# Reworking a nanobody against an aldehyde-activating protein

The target was an aldehyde-activating protein from a Deltaproteobacteria bacterium.

Target sequence: MRLEGTCHCGNIAIVLETEQAPRDLPLRACACSFCRRHGARTTSDPAGRARVGIQDRALTSRYVFGLRTAEMVVCARCGVYCGAVMREGKQAWAVLNANLFLDPAFDRSAQSVSYEGETAEQRIARRKRLWTPVELLEP

Starting nanobody (numbered sequentially, like the target): EVQLVESGGGLVQAGGSLRLSCAASGSISRIDAMGWYRQAPGKQRVVVASISRSGLIFYSNSVKGRFTISRDNAKNTVYLQMNSLKPEDTAVYYCWLEGRRLRAYWGQGTQVTVSS

Predicted complex (target, then binder):
Amino acid sequence: MRLEGTCHCGNIAIVLETEQAPRDLPLRACACSFCRRHGARTTSDPAGRARVGIQDRALTSRYVFGLRTAEMVVCARCGVYCGAVMREGKQAWAVLNANLFLDPAFDRSAQSVSYEGETAEQRIARRKRLWTPVELLEP
Amino acid sequence: EVQLVESGGGLVQAGGSLRLSCAASGSISRIDAMGWYRQAPGKQRVVVASISRSGLIFYSNSVKGRFTISRDNAKNTVYLQMNSLKPEDTAVYYCWLEGRRLRAYWGQGTQVTVSS
Repeated sequence: MRLEGTCHCGNIAIVLETEQAPRDLPLRACACSFCRRHGARTTSDPAGRARVGIQDRALTSRYVFGLRTAEMVVCARCGVYCGAVMREGKQAWAVLNANLFLDPAFDRSAQSVSYEGETAEQRIARRKRLWTPVELLEP
Repeated sequence: EVQLVESGGGLVQAGGSLRLSCAASGSISRIDAMGWYRQAPGKQRVVVASISRSGLIFYSNSVKGRFTISRDNAKNTVYLQMNSLKPEDTAVYYCWLEGRRLRAYWGQGTQVTVSS
């Protein structure tokens, strides 16, 4: 399966390659104040592969807050939150905003999740286990 | 426009090998990934292997250890070495690439048939 989507203006594209059926992918709504403000519902597959394609770096925000362990990828032109990326050396992992796929398989309830109280180490370990290996592809 | 030309498909006995190749031509300003999907009769097209611009490789679980993807950046060509072929590998194999905005381009497909 190949799931693809873009932000509203097309500056940022996302792809998830997965062997799972889209309806079987996790759908999570993080309770943090950033995700609640966006109404974000994210998905991932630790056995899959993700790509984030950027057309214009100057129109792409990589927002960092809290424990500063990941970047929130937001299109600065159209405001769409595309996903979060955590880097470690040459490796990176992502969780992707499933709303960008515009796919009926995600027309379902998201699992509410909260990661409040995690240490940075716990948060990094969880993401390595649950998030999707990703590459950011820039101009 | 980008064009993909596939070659190397055919009929082979179980346990045998084939090498697929796919050359991209045309107005190629950016290639972010290349790879192979396959579609068996009556089934959905599924990923087999991919290789990104930076050389990151993905394999489906069904082909790990048996198939090897590689590319020649100078020729914009991707290869799939398929060893230890099984009847379950019988499918049409599609070359694809991702250009700008991760836009996918697809080849016409090449038949691989593995007889028992």

Every structure and effect on binding here was computed from a modelled interface, and none was measured.

## 1. L to I at position 102

The computed call on this mutant was unfavorable. The binder's L102, in CDR3, had rested against target strand residues A13, I14, V15, R51, V52 and G53. Isoleucine kept the backbone hydrogen bond to target R2 but reached only E4, A13 and V15. Branching closer to the backbone probably suited this patch less well, and the starting design remained the reference.

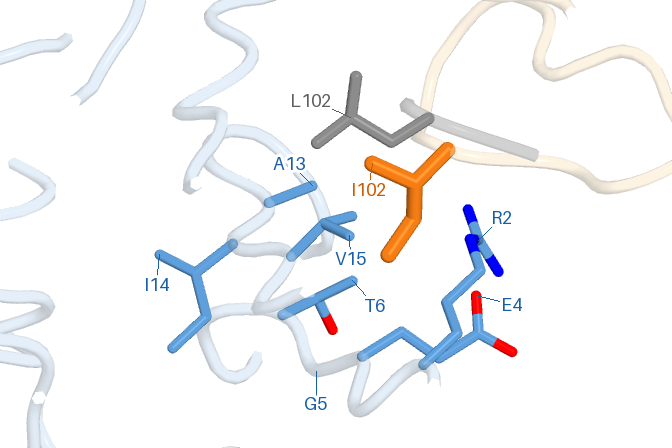
L to I at 102 near target R2, A13, I14 and V15, with the old side chain gray, the new one orange and target residues blue. Dashes in these pictures mark polar contacts in a single prediction; the discussion ignores those that don't recur across predictions.

## 2. F to E at position 58

Put glutamate here and what you got was a steep decline in predicted binding. The binder's F58, in CDR2, had lain against target G48 and R49, but the mutant could not be placed reliably. Trading a hydrophobic ring for a charge near target E17 was a plausible cause.

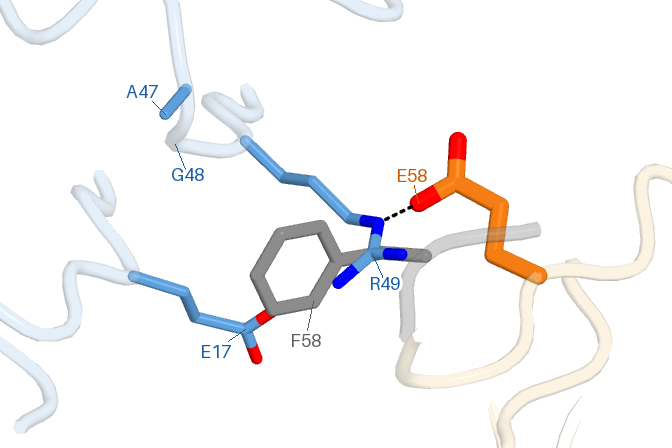
F to E at 58, with target E17, A47, G48 and R49.

## 3. S to P at position 50

Introducing proline lowered modelled binding. The binder's S50, in CDR2, had hydrogen-bonded to target E17, whereas proline, with no donor to offer, merely leaned on it. Binder I57 also lost its backbone hydrogen bond to target R49, so the rigid ring may have disturbed CDR2.

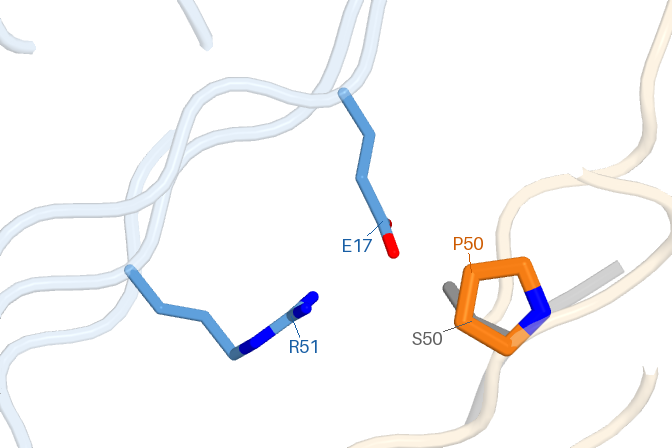
S to P at 50, with target E17 and R51.

## 4. R to F at position 30 and S to K at position 54

These changes were expected to lower affinity sharply. In CDR1, the binder's R30 had hydrogen-bonded to the backbone of target I54 and L137, while its S54, in CDR2, had bonded to target E135. The mutant had no dependable docked structure. Losing those polar links may have hurt, but neither change was tested alone.

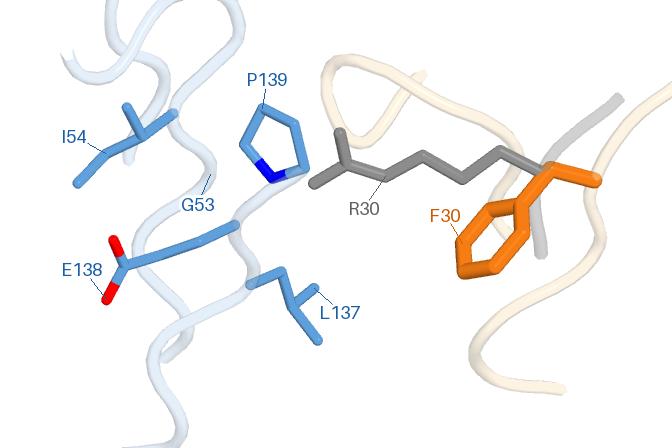
R to F at 30, with target I54, L137 and E138.

## 5. I to F at position 57 and L to V at position 102

For this mutant, the prediction was weaker binding than the reference's. Binder position 57 kept its backbone hydrogen bond to target R49. V102 still bonded to R2 but lay against only A13 and V15 of the target patch. That echoed isoleucine and suggested too short a reach, though F57 may have contributed.

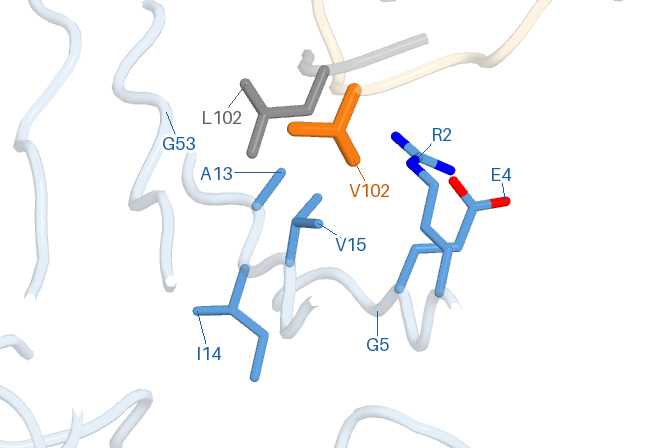
L to V at 102, with target R2, A13, I14 and V15.

## 6. S to R at position 50 and W to G at position 96

The computed verdict on this pair was strongly unfavorable. Both binder residues had met target E17, S50 through a hydrogen bond and W96, in CDR3, through its ring. No trustworthy binding arrangement emerged for the mutant. Arginine may have crowded the site, or glycine may have left a hole.

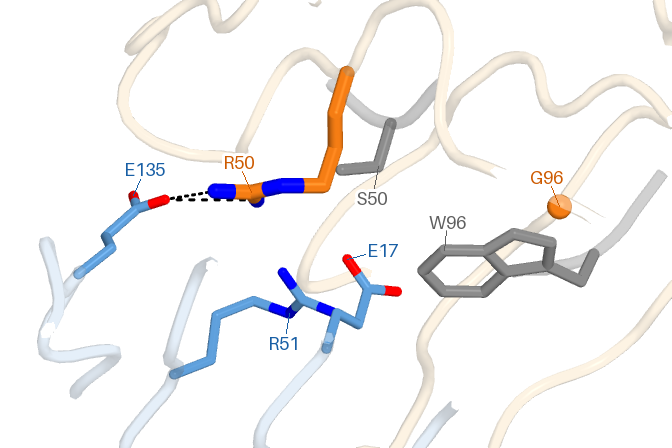
S to R at 50 and W to G at 96, with target E17, R51 and E135.

## 7. D to N at position 32

Swap in asparagine and the result was improved predicted binding, making this the new reference. Binder position 32, in CDR1, touched target L137 before and after, so that contact explained little. Shedding a negative charge near the target's acidic tail may have helped. Elsewhere, binder R30 moved a backbone-directed hydrogen bond from target L137 to E138, and binder N61 gained one to target E19, while binder Y37 lost its bond to target E17.

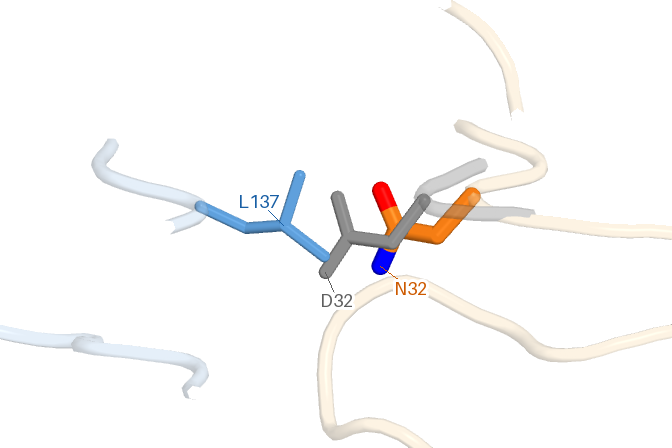
D to N at 32, with target L137.

## 8. F to D at position 58

Introducing aspartate cut modelled binding drastically. In the reference, the binder's F58 touched target E17, G48 and R49; the mutant's position on the target was left uncertain. As with glutamate, lost hydrophobic surface and repulsion from E17 were likely reasons.

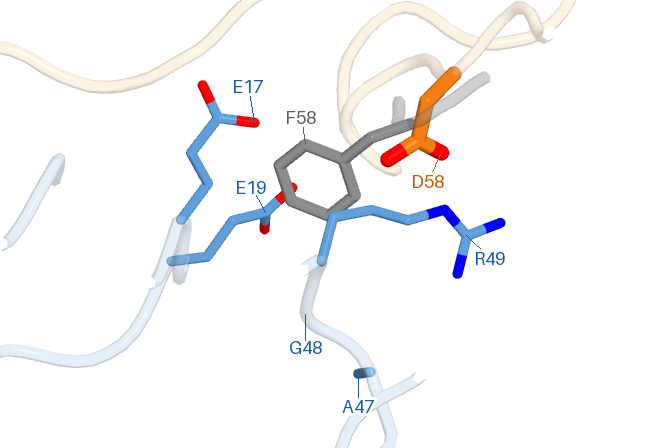
F to D at 58, with target E17, E19, G48 and R49.

## 9. R to G at position 101

This change was expected to leave affinity about intact. The binder's R101, in CDR3, had touched and hydrogen-bonded to target Q55, while glycine only grazed target A13. The link to Q55 apparently mattered little. With no clear gain, the reference kept arginine.

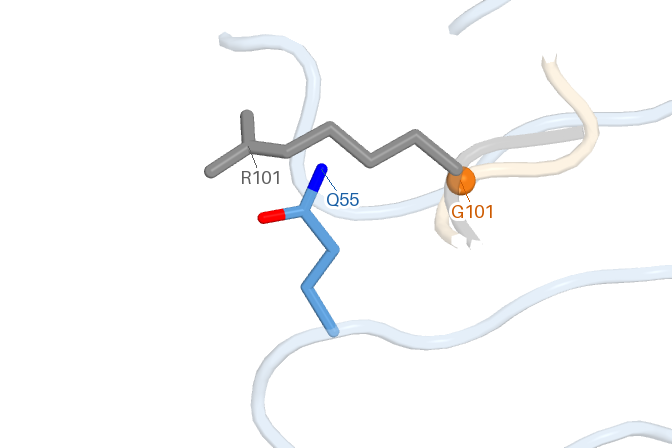
R to G at 101, with target Q55.

## 10. L to N at position 102

Here we expected far weaker binding than the reference's. The binder's N102 preserved the backbone hydrogen bond to target R2 and contact with A13 and V15, but let go of I14, R51 and G53. Although close to leucine in size, a polar amide was probably a poor partner for this largely nonpolar patch.

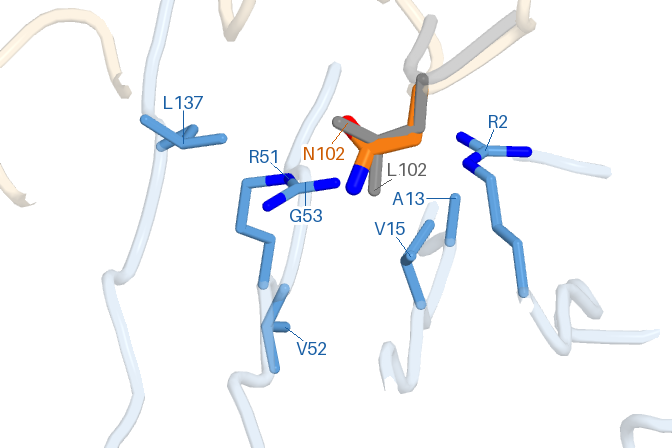
L to N at 102, with target R2, A13, V15, R51 and G53.

## 11. L to F at position 56

The computed call on phenylalanine was neutral. The binder's L56, in CDR2, had touched target R49, and the ring extended that contact to P133, V134 and E135. The broader footprint brought no clear predicted benefit, so leucine stayed.

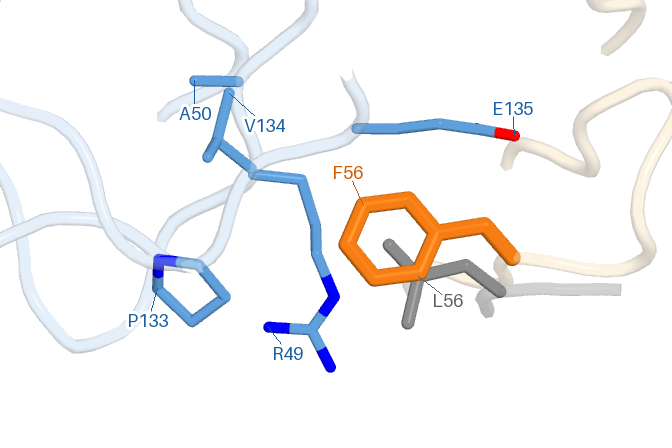
L to F at 56, with target R49, P133, V134 and E135.

## 12. L to M at position 56 and W to Y at position 96

Make both changes and you got a rise in predicted binding, so both entered the reference. The binder's M56 lay against target R49 as leucine had. Its Y96 hydrogen-bonded to target E17, which tryptophan had only touched, and framework residue Y37 regained contact with target R2. A hydroxyl suits a carboxylate, offering a plausible explanation, but the credit could not be divided between the changes.

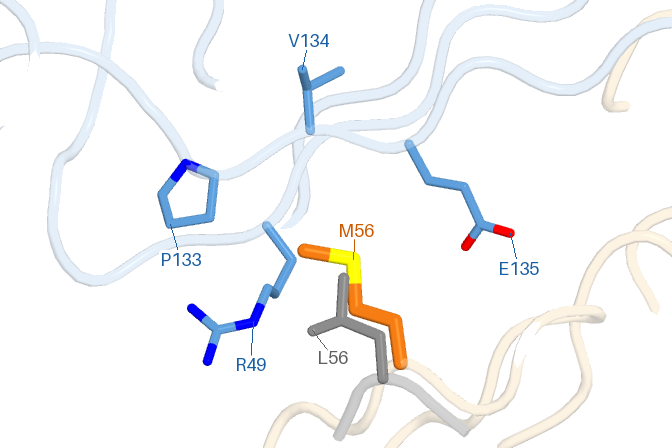
L to M at 56, with target R49, P133, V134 and E135.

## 13. F to L at position 58

Introducing leucine raised modelled binding, and the change was carried forward. The binder's L58 stayed against target E17 and R49 while giving up G48. Unlike the two acids, it kept the position hydrophobic and uncharged. Its smaller shape may have fitted more comfortably, although the contacts alone did not explain the gain.

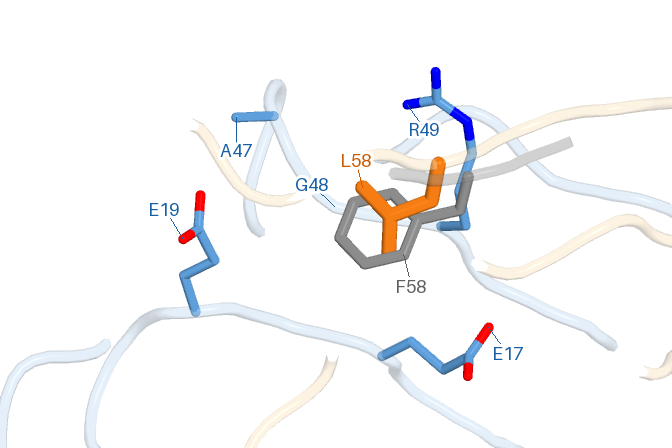
F to L at 58, with target E17, G48 and R49.

## 14. S to H at position 54 and L to Y at position 102

Together, these changes were expected to leave affinity roughly where it was. The binder's H54 gave up serine's hydrogen bonds to target E135 and touched L137 instead. Y102 kept the bond to target R2 and contact with A13, V15 and G53, trading I14, R51 and V52 for L137. Binder R53 also gained contact with target L137 and a hydrogen bond to the E138 backbone. Gains and losses may have cancelled, and neither change was kept.

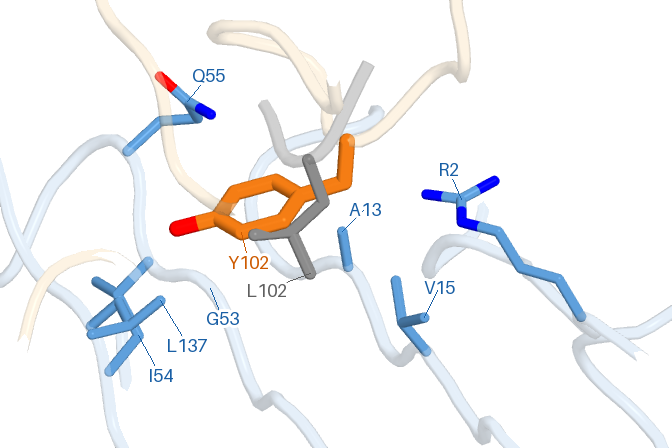
L to Y at 102, with target R2, A13, V15, G53 and L137.

## 15. Y to R at position 59

For this mutant, predicted binding was on par with the reference's. Binder position 59, in CDR2, only brushed target E19 with either side chain, and arginine formed no salt bridge. Neighboring S60 gained a hydrogen bond to E19 without a clear payoff, so tyrosine remained.

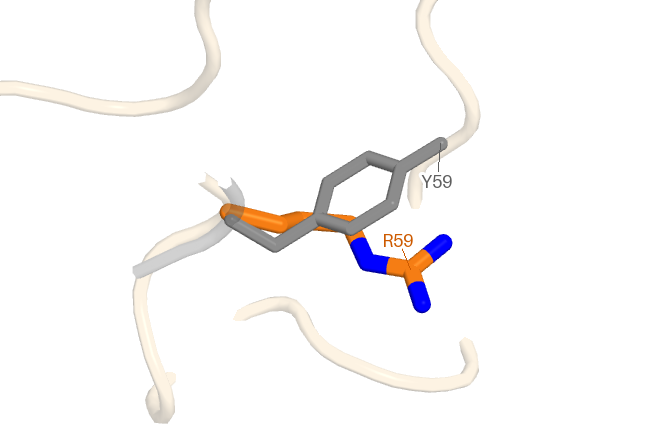
Y to R at 59, with no target residue close enough to draw.

## 16. L to F at position 102

Phenylalanine drew an unfavorable computed call and was not kept. The binder's F102 retained most of leucine's contacts, losing target I14 and adding L137. However, binder A33 came away from target R51, and binder A104 from target R2. The ring may have eased the surfaces apart, though the neutral tyrosine-containing mutant argued against bulk being the whole explanation.

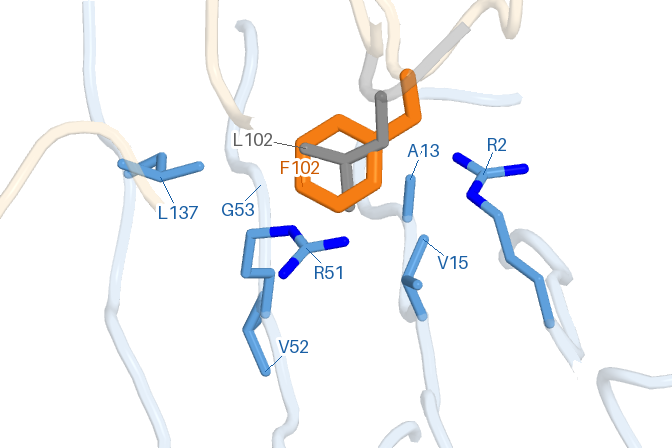
L to F at 102, with target R2, A13, V15, R51 and L137.

## What this target wants

The best design was mutant 13, predicted to bind far better than the start, with a confidently modelled interface. It carried D to N at position 32, L to M at position 56, F to L at position 58 and W to Y at position 96.

Final sequence: EVQLVESGGGLVQAGGSLRLSCAASGSISRINAMGWYRQAPGKQRVVVASISRSGMILYSNSVKGRFTISRDNAKNTVYLQMNSLKPEDTAVYYCYLEGRRLRAYWGQGTQVTVSS

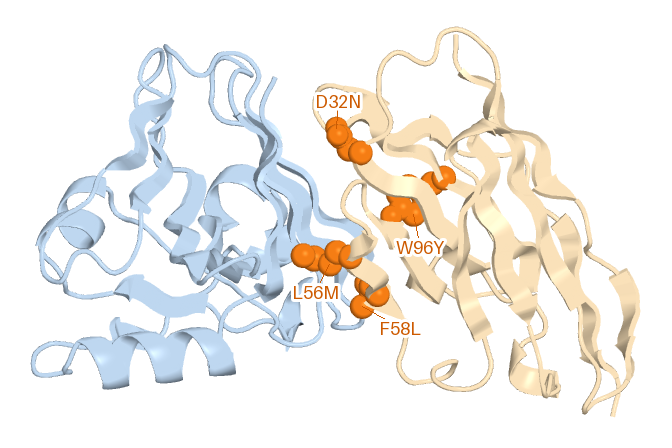
The final complex, with the target pale blue, the binder pale orange and side chains that differ from the start as orange spheres.

The predictions favored leucine at binder position 102, filling the patch around target A13, I14 and V15, and a hydrophobic residue at 58, preferably leucine, against target E17 and R49. They favored neutral asparagine over aspartate at 32, and tyrosine at 96 when paired with methionine at 56.

In the final model, hydroxyls met the target's acids: binder Y37, S50 and Y96 bonded to E17, and binder S52 and S54 to E135. Binder E98, never varied, formed salt bridges with target R2 and R51. Positions 56, 59 and 101 tolerated the single changes tried.

The predictions argued against acids at 58, proline at 50, and isoleucine, phenylalanine or especially asparagine at 102. They also disfavored the pairs F30 with K54, R50 with G96, and F57 with V102.